# Editing a minibinder against a bacterial long-chain-fatty-acid–CoA ligase

A phenylalanine on a short β-strand, with a second one next door and helices nearby, is the landmark of this site on a bacterial long-chain-fatty-acid–CoA ligase. The structures and binding effects below are a prediction model's educated guesses, and none was measured.

Target sequence, possibly a single domain: MENDLKQTRWVSQAVMYGDRRPYPVMLITLDEEEIVPWAQAQGIEDTSIAALSRHPQVLELIQGELDRANARYAQVEQVKRFFILDHDLSQETGELTPTLKVKRNVVNEKYAESFSALYG

Starting 91-residue minibinder: GKISALAIYEDNGKLMIARRVEVEGVKFQLRGEVGSTTFTVEPVKKSKVASEFIKRAKEITVKDPKDDEEAADLAEEFIRENFEKVLEEFQ

Co-folded model of the target and the binder:
């Protein structure tokens, strides 16, 4: 699931969460190098990542990619809720390794309240 | 309607819900704070009929939802019922 989303043009990081939870959820970050030019072509005025993370056309774009990826999995494995961050993960904030891999323990702890809210 | 994953996003430190609604080929985003009974409605793409609907129902308050999914479902139902009225008048 995560790799399917990461391979999409618009997604920088996709972090699945749901161990011992009723259903899987996903934290998603946008790929600025891909999403900003696309947004400009749509005529979107504010192309900051924070603005795009809440923009209806971007939400629909990401929704469509997730729906396509979910269709490849059994219903119990499908992501039921997703969360788009208003920024990307970075090495400077300790969320990525020097080889740009996600540090899951760091992300799970840092965004624990956000993940828990997806189950409320 | 078909069930899509519920979108959650952060806005000024608040967690927000987004649900896509499509009625007669017109797409809207429902948006509300997690736990809230009130949603705002925004067209995914601008159109004359979508703009006319928004004049009548920019904000929707639902009654006694059990959870965020039910709140979104009730708001979606409101859009579907009222959008038909807008289409009739727009013709």
């Amino acid at each position: 699931m995560e790799n399917d989303l990461k391979q999409t043009r618009w997604v920088s990081q996709a972090v699945m969460y749901g161990d011992r939870r009723p259903y899987p959820v996903m934290l998603i970050t946008l790929d600025e190098e891909e999403i900003v030019p696309w947004a400009q072509a749509q005529g979107i005025e504010d192309t900051s990542i924070a603005a795009l993370s809440r923009h209806p056309q971007v939400l629909e774009l990401i929704q469509g990619e997730l729906d396509r990826a979910n269709a490849r999995y059994a219903q119990v494995e499908q992501v039921k809720r997703f969360f788009i961050l208003d920024h990307d993960l970075s090495q400077e904030t300790g969320e990525l390794t020097p080889t740009l891999k996600v540090k899951r323990n760091v992300v799970n702890e840092k965004y624990a309240e956000s993940f828990s809210a997806l189950y409320g | 309607g078909k069930i899509s994953a519920l979108a959650i996003y952060e806005d000024n430190g608040k967690l927000m819900i987004a649900r896509r609604v499509e009625v007669e080929g017109v797409k809207f985003q429902l948006r509300g704070e997690v736990g809230s009974t009130t949603f705002t409605v925004e067209p995914v793409k601008k159109s004359k009929v979508a703009s006319e609907f928004i004049k009548r129902a920019k904000e929707i308050t639902v009654k006694d939802p059990k959870d965020d999914e039910e709140a979104a479902d009730l708001a979606e139902e409101f859009i579907r019922e009222n959008f038909e009225k807008v289409l009739e008048e727009f013709q």

Each mutant was built on the best binder so far, the incumbent, and compared with it. Edited residues are always the binder's.

## The binder's strands

The first mutant changed Tyr9 to Ser and Asp11 to Leu in strand 1, and as a result lost predicted affinity. Neither it nor the starting design docked convincingly, so contacts could not explain why.

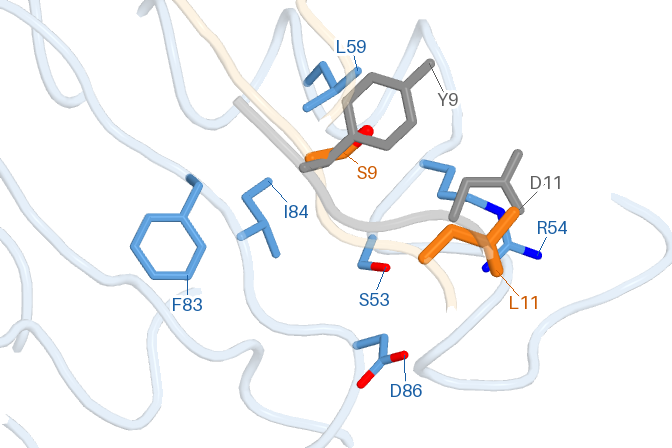
Tyr9 to Ser and Asp11 to Leu (old side chains gray, new orange), with target Arg54, Leu59 and Asp86 in blue. These views use one predicted model apiece and draw its polar contacts as dashes; a bond that most other predictions lack is treated as absent in the text.

In silico, Lys27 to Trp with Gln29 to Glu, in strand 3, lowered affinity. Again there was no reliable pose to interpret, and the starting design stayed.

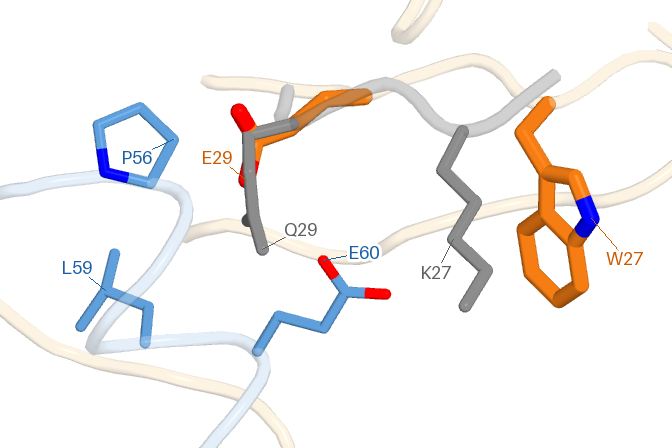
Lys27 to Trp and Gln29 to Glu, with target Pro56, Leu59 and Glu60.

With Tyr9 to Phe and Arg20 to Tyr, predicted recognition improved, giving a new incumbent. A credible pose emerged: Phe9 lay against target Leu59, while Tyr20 in strand 2 rested on target Glu60 and made a backbone hydrogen bond to Gln63. Rings plausibly suited this helix's hydrocarbon surfaces, though neither edit was tested alone.

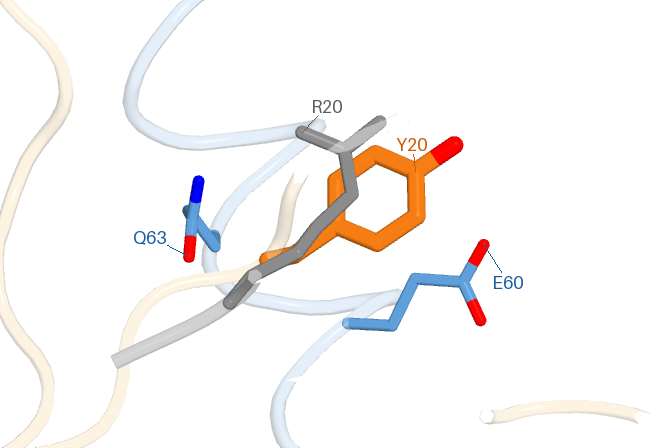
Arg20 to Tyr, with target Glu60 and Gln63.

## The N-terminal loop and adjoining sheet

Modelling Ile3 to Ser suggested better binding, and the edit was kept. The loop isoleucine had only grazed target Asp67, Gln75, Gln78 and Lys80. Serine made no lasting contact, but binder Ala7 now reached target Leu59. Shedding a poorly buried hydrophobic group may have helped.

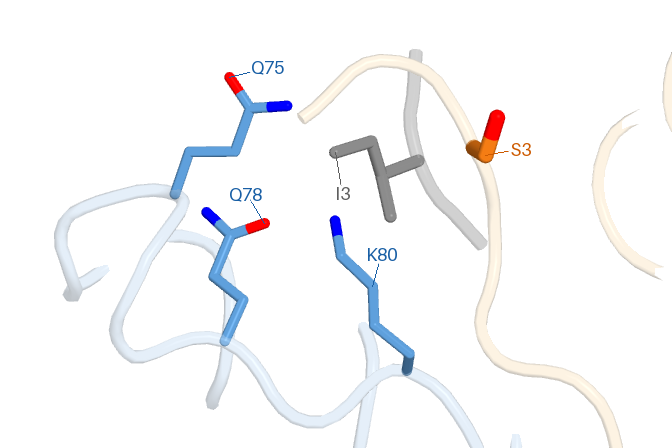
Ile3 to Ser, with target Gln75, Gln78 and Lys80.

Phe9 to Val left predicted binding about the same, so Phe stayed. Both side chains sat against target Arg54 and Leu59, although the mutant lost binder Ala7's contact with Leu59. A smaller hydrophobic residue apparently sufficed.

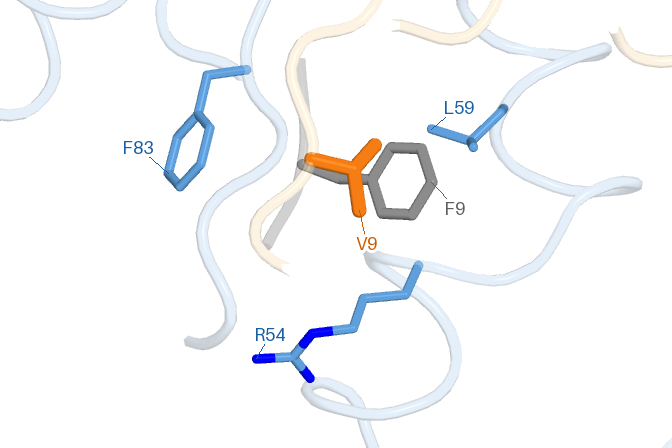
Phe9 to Val, with target Arg54, Leu59 and Phe83.

As a result of Ala5 to Ser and Asp11 to Glu, computed affinity fell. Ala5 had nestled against target Leu66 and Phe82; serine added a hydrogen bond to target Asp67 but let go of Phe82. Binder Ile8 and Phe9 also lost target Phe83 and Arg54, respectively. Position 11 made no stable contact either way, making serine the likelier cause.

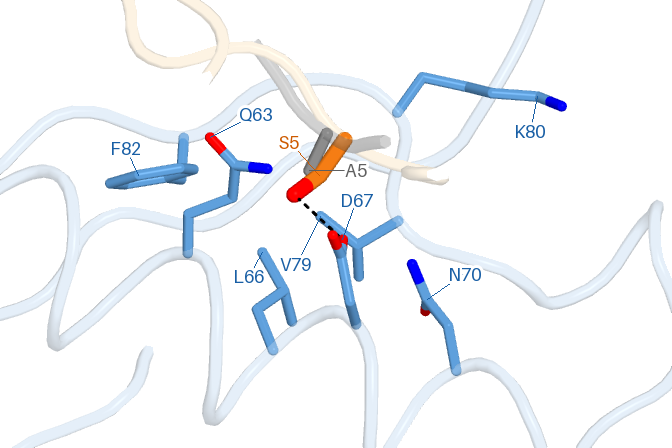
Ala5 to Ser, with target Leu66, Asp67 and Phe82.

In silico, the Gln29 to Phe mutant's affinity declined. The ring kept glutamine's contact with target Pro56 and added Leu59. However, target Arg81 lost its packing with binder Ile8 and its salt bridge with binder Glu69, gaining only binder Leu6. Those losses may have outweighed the extra hydrophobic contact.

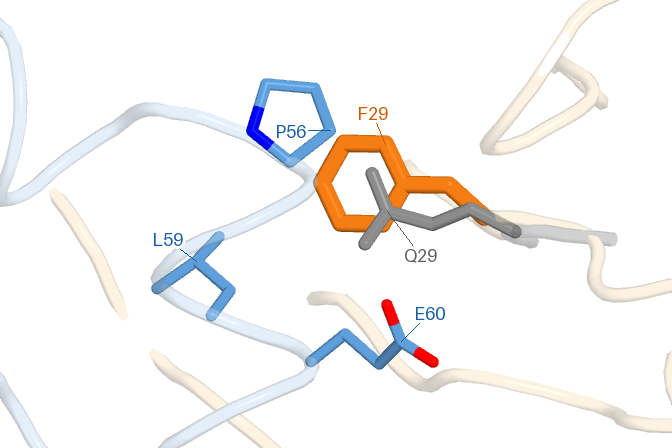
Gln29 to Phe, with target Pro56, Leu59 and Glu60.

With Ser4 to Asp and Glu69 to Gln, modelled recognition was poorer than the incumbent's. Ser4 had hydrogen-bonded to target Gln63 and Asp67, whereas aspartate put a negative charge beside that same Asp67. In binder helix 2, neutral Gln69 gave up the salt bridge to target Arg81. Either change could have hurt.

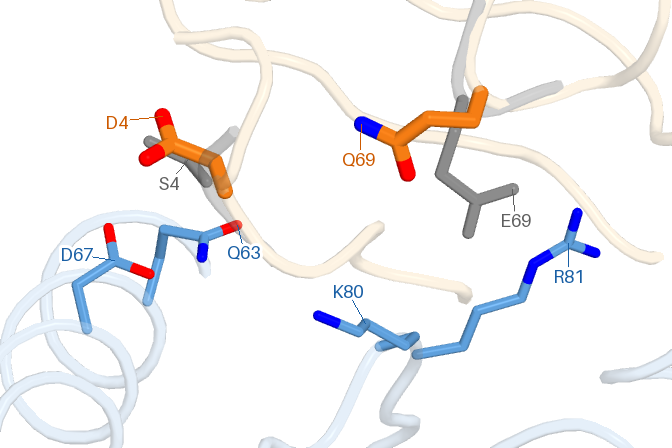
Ser4 to Asp and Glu69 to Gln, with target Gln63, Asp67 and Arg81.

## Along the target's strand

Modelling Ala7 to Glu suggested far poorer binding. The strand 1 methyl group had fitted against target Leu59 and Phe82, and the mutant no longer docked reliably. That greasy spot probably could not accommodate a longer, charged side chain.

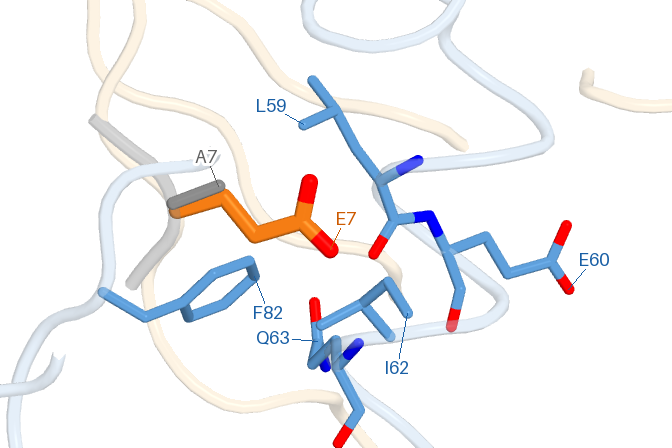
Ala7 to Glu, laid onto the earlier design's pose, with target Leu59, Ile62 and Phe82.

Ile8 to Leu with Leu15 to Phe made predicted binding much stronger, and both were carried forward. Ile8 had touched target Arg81, Phe83 and Leu118, pairing its backbone with Phe82. Leu8 traded Arg81 for Ala117 and extended the pairing to target Ile84. In strand 2, Leu15 had reached only target Ala117, while Phe15 also covered Phe83, Glu113 and Ser114. Longer pairing and broader packing presumably outweighed the loop's lost contacts with target Leu66 and Asp67, but the credit belongs to the pair.

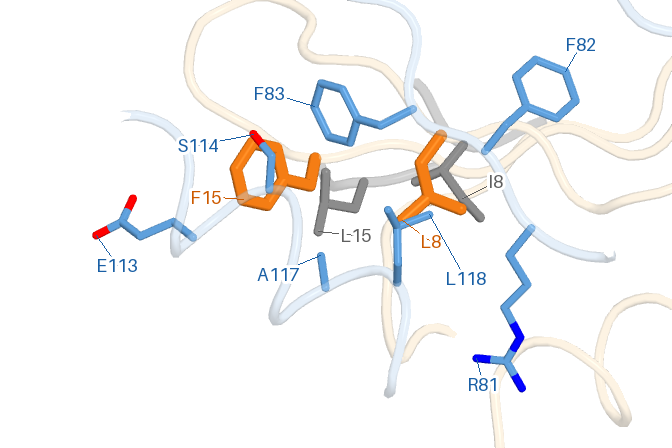
Ile8 to Leu and Leu15 to Phe, with target Phe82, Phe83, Ala117 and Leu118.

## Around the target's helices and C-terminus

Ser4 to Ala with Asp68 to Thr resulted in a large loss of predicted affinity. Ser4 had leaned on target Gln63, which alanine merely brushed. Thr68 still hydrogen-bonded to target Gly120, though no longer backbone to backbone, and the binder's own Asp67 lost its salt bridge to target Arg81. The two edits' effects could not be separated.

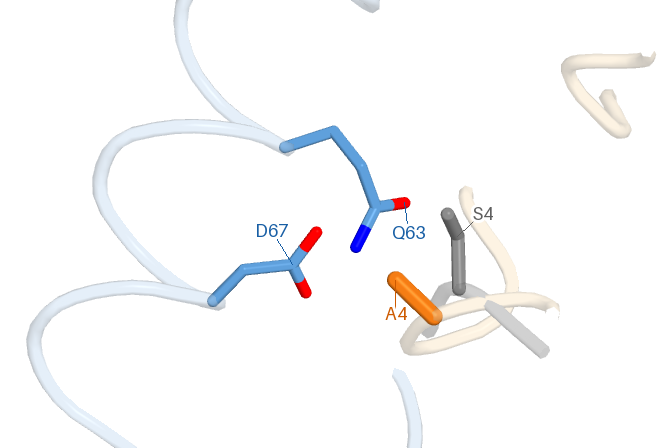
Ser4 to Ala, with target Gln63 and Asp67.

In silico, Phe9 to Leu with Ala18 to Leu fell far below the incumbent in affinity. Phe9 had covered target Arg54 and Leu59, and Ala18 had skimmed Leu59; now no dependable pose remained. Since position 9 had tolerated valine, crowding at 18 seemed likelier, though unproven.

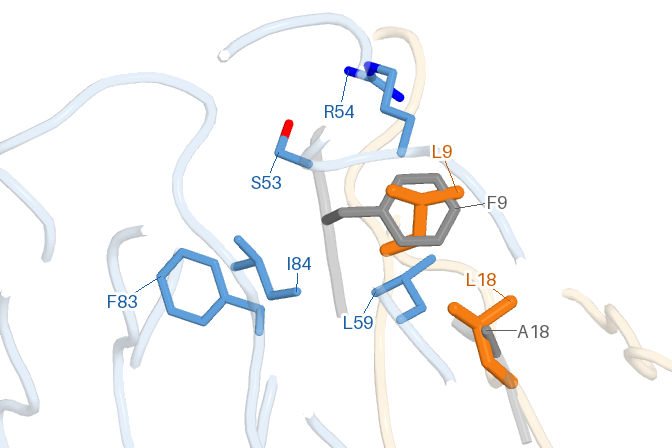
Phe9 to Leu and Ala18 to Leu, with target Arg54 and Leu59.

In the Ala5 to Lys mutant, predicted recognition was far poorer. Alanine had tucked against target Lys80 and Phe82, whereas the mutant could not be placed with confidence. Both bulk and a positive charge near Lys80 were plausible causes.

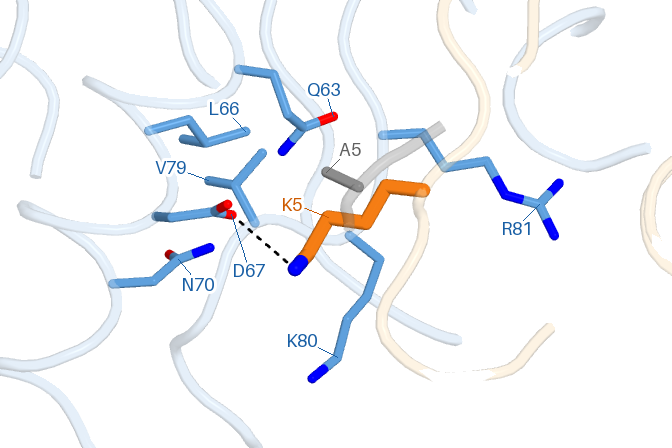
Ala5 to Lys, with target Leu66, Asp67 and Lys80.

Modelling Ala5 to Leu also suggested much poorer binding. Leucine kept alanine's partners and added target Gln63, Leu66 and Val79. Yet binder Leu8 lost its backbone bond to target Ile84, and binder Asp11 its salt bridge to target Arg54. The larger side chain may have levered strand 1 out of place, so more local contact did not mean a better interface.

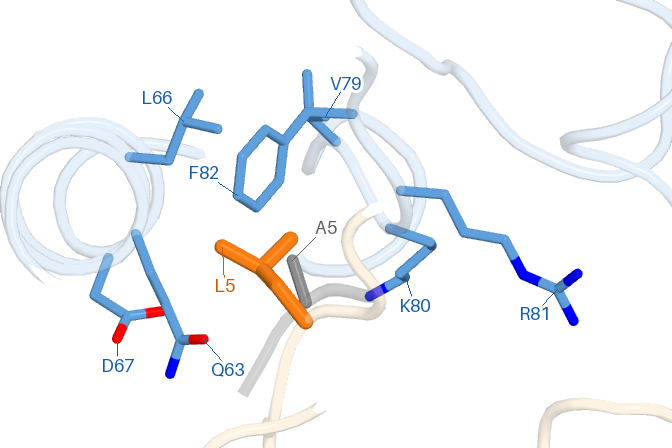
Ala5 to Leu, with target Gln63, Leu66, Val79 and Phe82.

## The Pro56 patch and the paired strands

Asp11 to Glu with Val44 to Tyr made computed binding stronger, and this mutant became the incumbent. Glu11 stayed against target Arg54 without aspartate's salt bridge. Loop residue Val44 had touched target Pro56, Gln57 and Glu60; tyrosine dropped Gln57 but hydrogen-bonded to Pro56's backbone. The binder's N-terminal loop also gained hydrogen bonds to target Lys80 and Asp67, while some packing elsewhere lapsed. Tyrosine's ability to both pack and hydrogen-bond may have helped, but it was not tested alone.

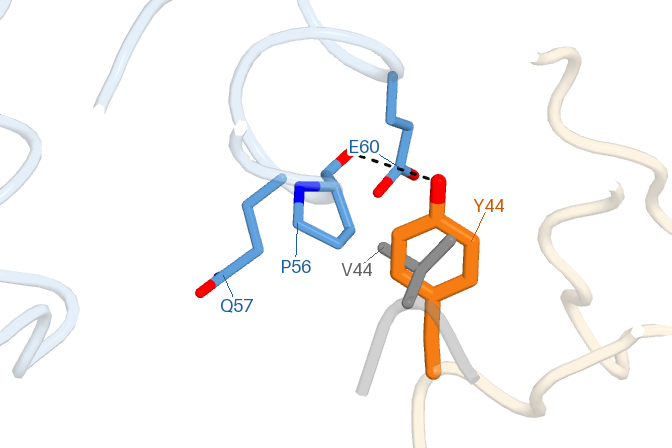
Val44 to Tyr, with target Pro56, Gln57 and Glu60.

As a result of Ala5 to Ser and Tyr44 to Ile, predicted affinity dropped sharply. Serine again added a hydrogen bond to target Asp67 at the expense of packing, this time on Leu66 and Lys80. Ile44 touched target Gln57 and Glu60 but lost tyrosine's hold on Pro56. Both edits may have contributed.

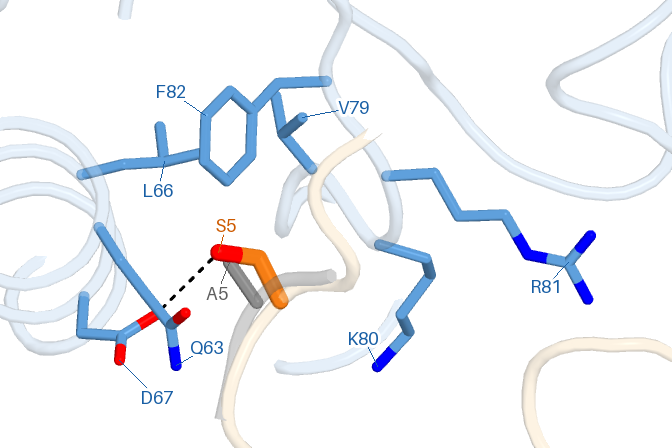
Ala5 to Ser, with target Leu66, Asp67, Lys80 and Phe82.

In silico, Leu8 to Phe with Glu10 to Val reduced affinity steeply. Valine removed a like-charge pairing with target Asp86 and only grazed Arg54. Phe8 swapped target Ala117 for Arg81 and lost the backbone bond to Ile84, while the binder shifted and its N-terminal loop shed contacts. The ring was perhaps too bulky for full strand pairing, masking any benefit from removing the charge.

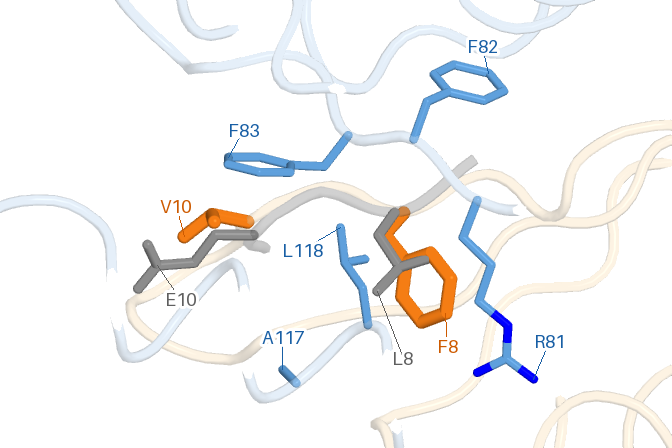
Leu8 to Phe and Glu10 to Val, with target Arg81, Phe83, Ala117 and Leu118.

## The whole interface

The best design carried Ile3 to Ser, Ile8 to Leu, Tyr9 to Phe, Asp11 to Glu, Leu15 to Phe, Arg20 to Tyr and Val44 to Tyr. It had a confidently modelled interface and was predicted to bind far better than the start.

Final sequence: GKSSALALFEENGKFMIARYVEVEGVKFQLRGEVGSTTFTVEPYKKSKVASEFIKRAKEITVKDPKDDEEAADLAEEFIRENFEKVLEEFQ

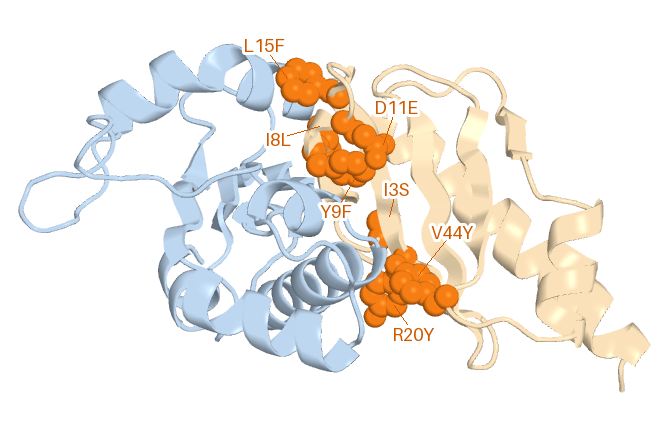
The final complex, target pale blue and binder pale orange, with side chains that differ from the start as orange spheres.

The predictions favor a binder strand whose backbone, at Leu6 and Leu8, pairs with target Lys80, Phe82 and Ile84. Beside target Phe82 they favor small, nonpolar alanines at binder positions 5 and 7, and over target Phe83 and Ala117, Leu8 together with Phe15. Along the target's helical stretch from Arg54 to Gln63, they favor Phe or Val at binder position 9 and tyrosines at 20 and 44, though each tyrosine arrived with another edit. Polar support comes from binder Ser4 bonding to target Asp67, and from a binder acid near target Arg81.

They disfavor bulk or charge at positions 5 and 7, and Phe at 29. On the weaker evidence of paired edits, they also argue against Asp or Ala at 4, Ser at 5, Phe at 8 and Leu at 18. Above all, they warn against adding side-chain contact at the cost of strand pairing.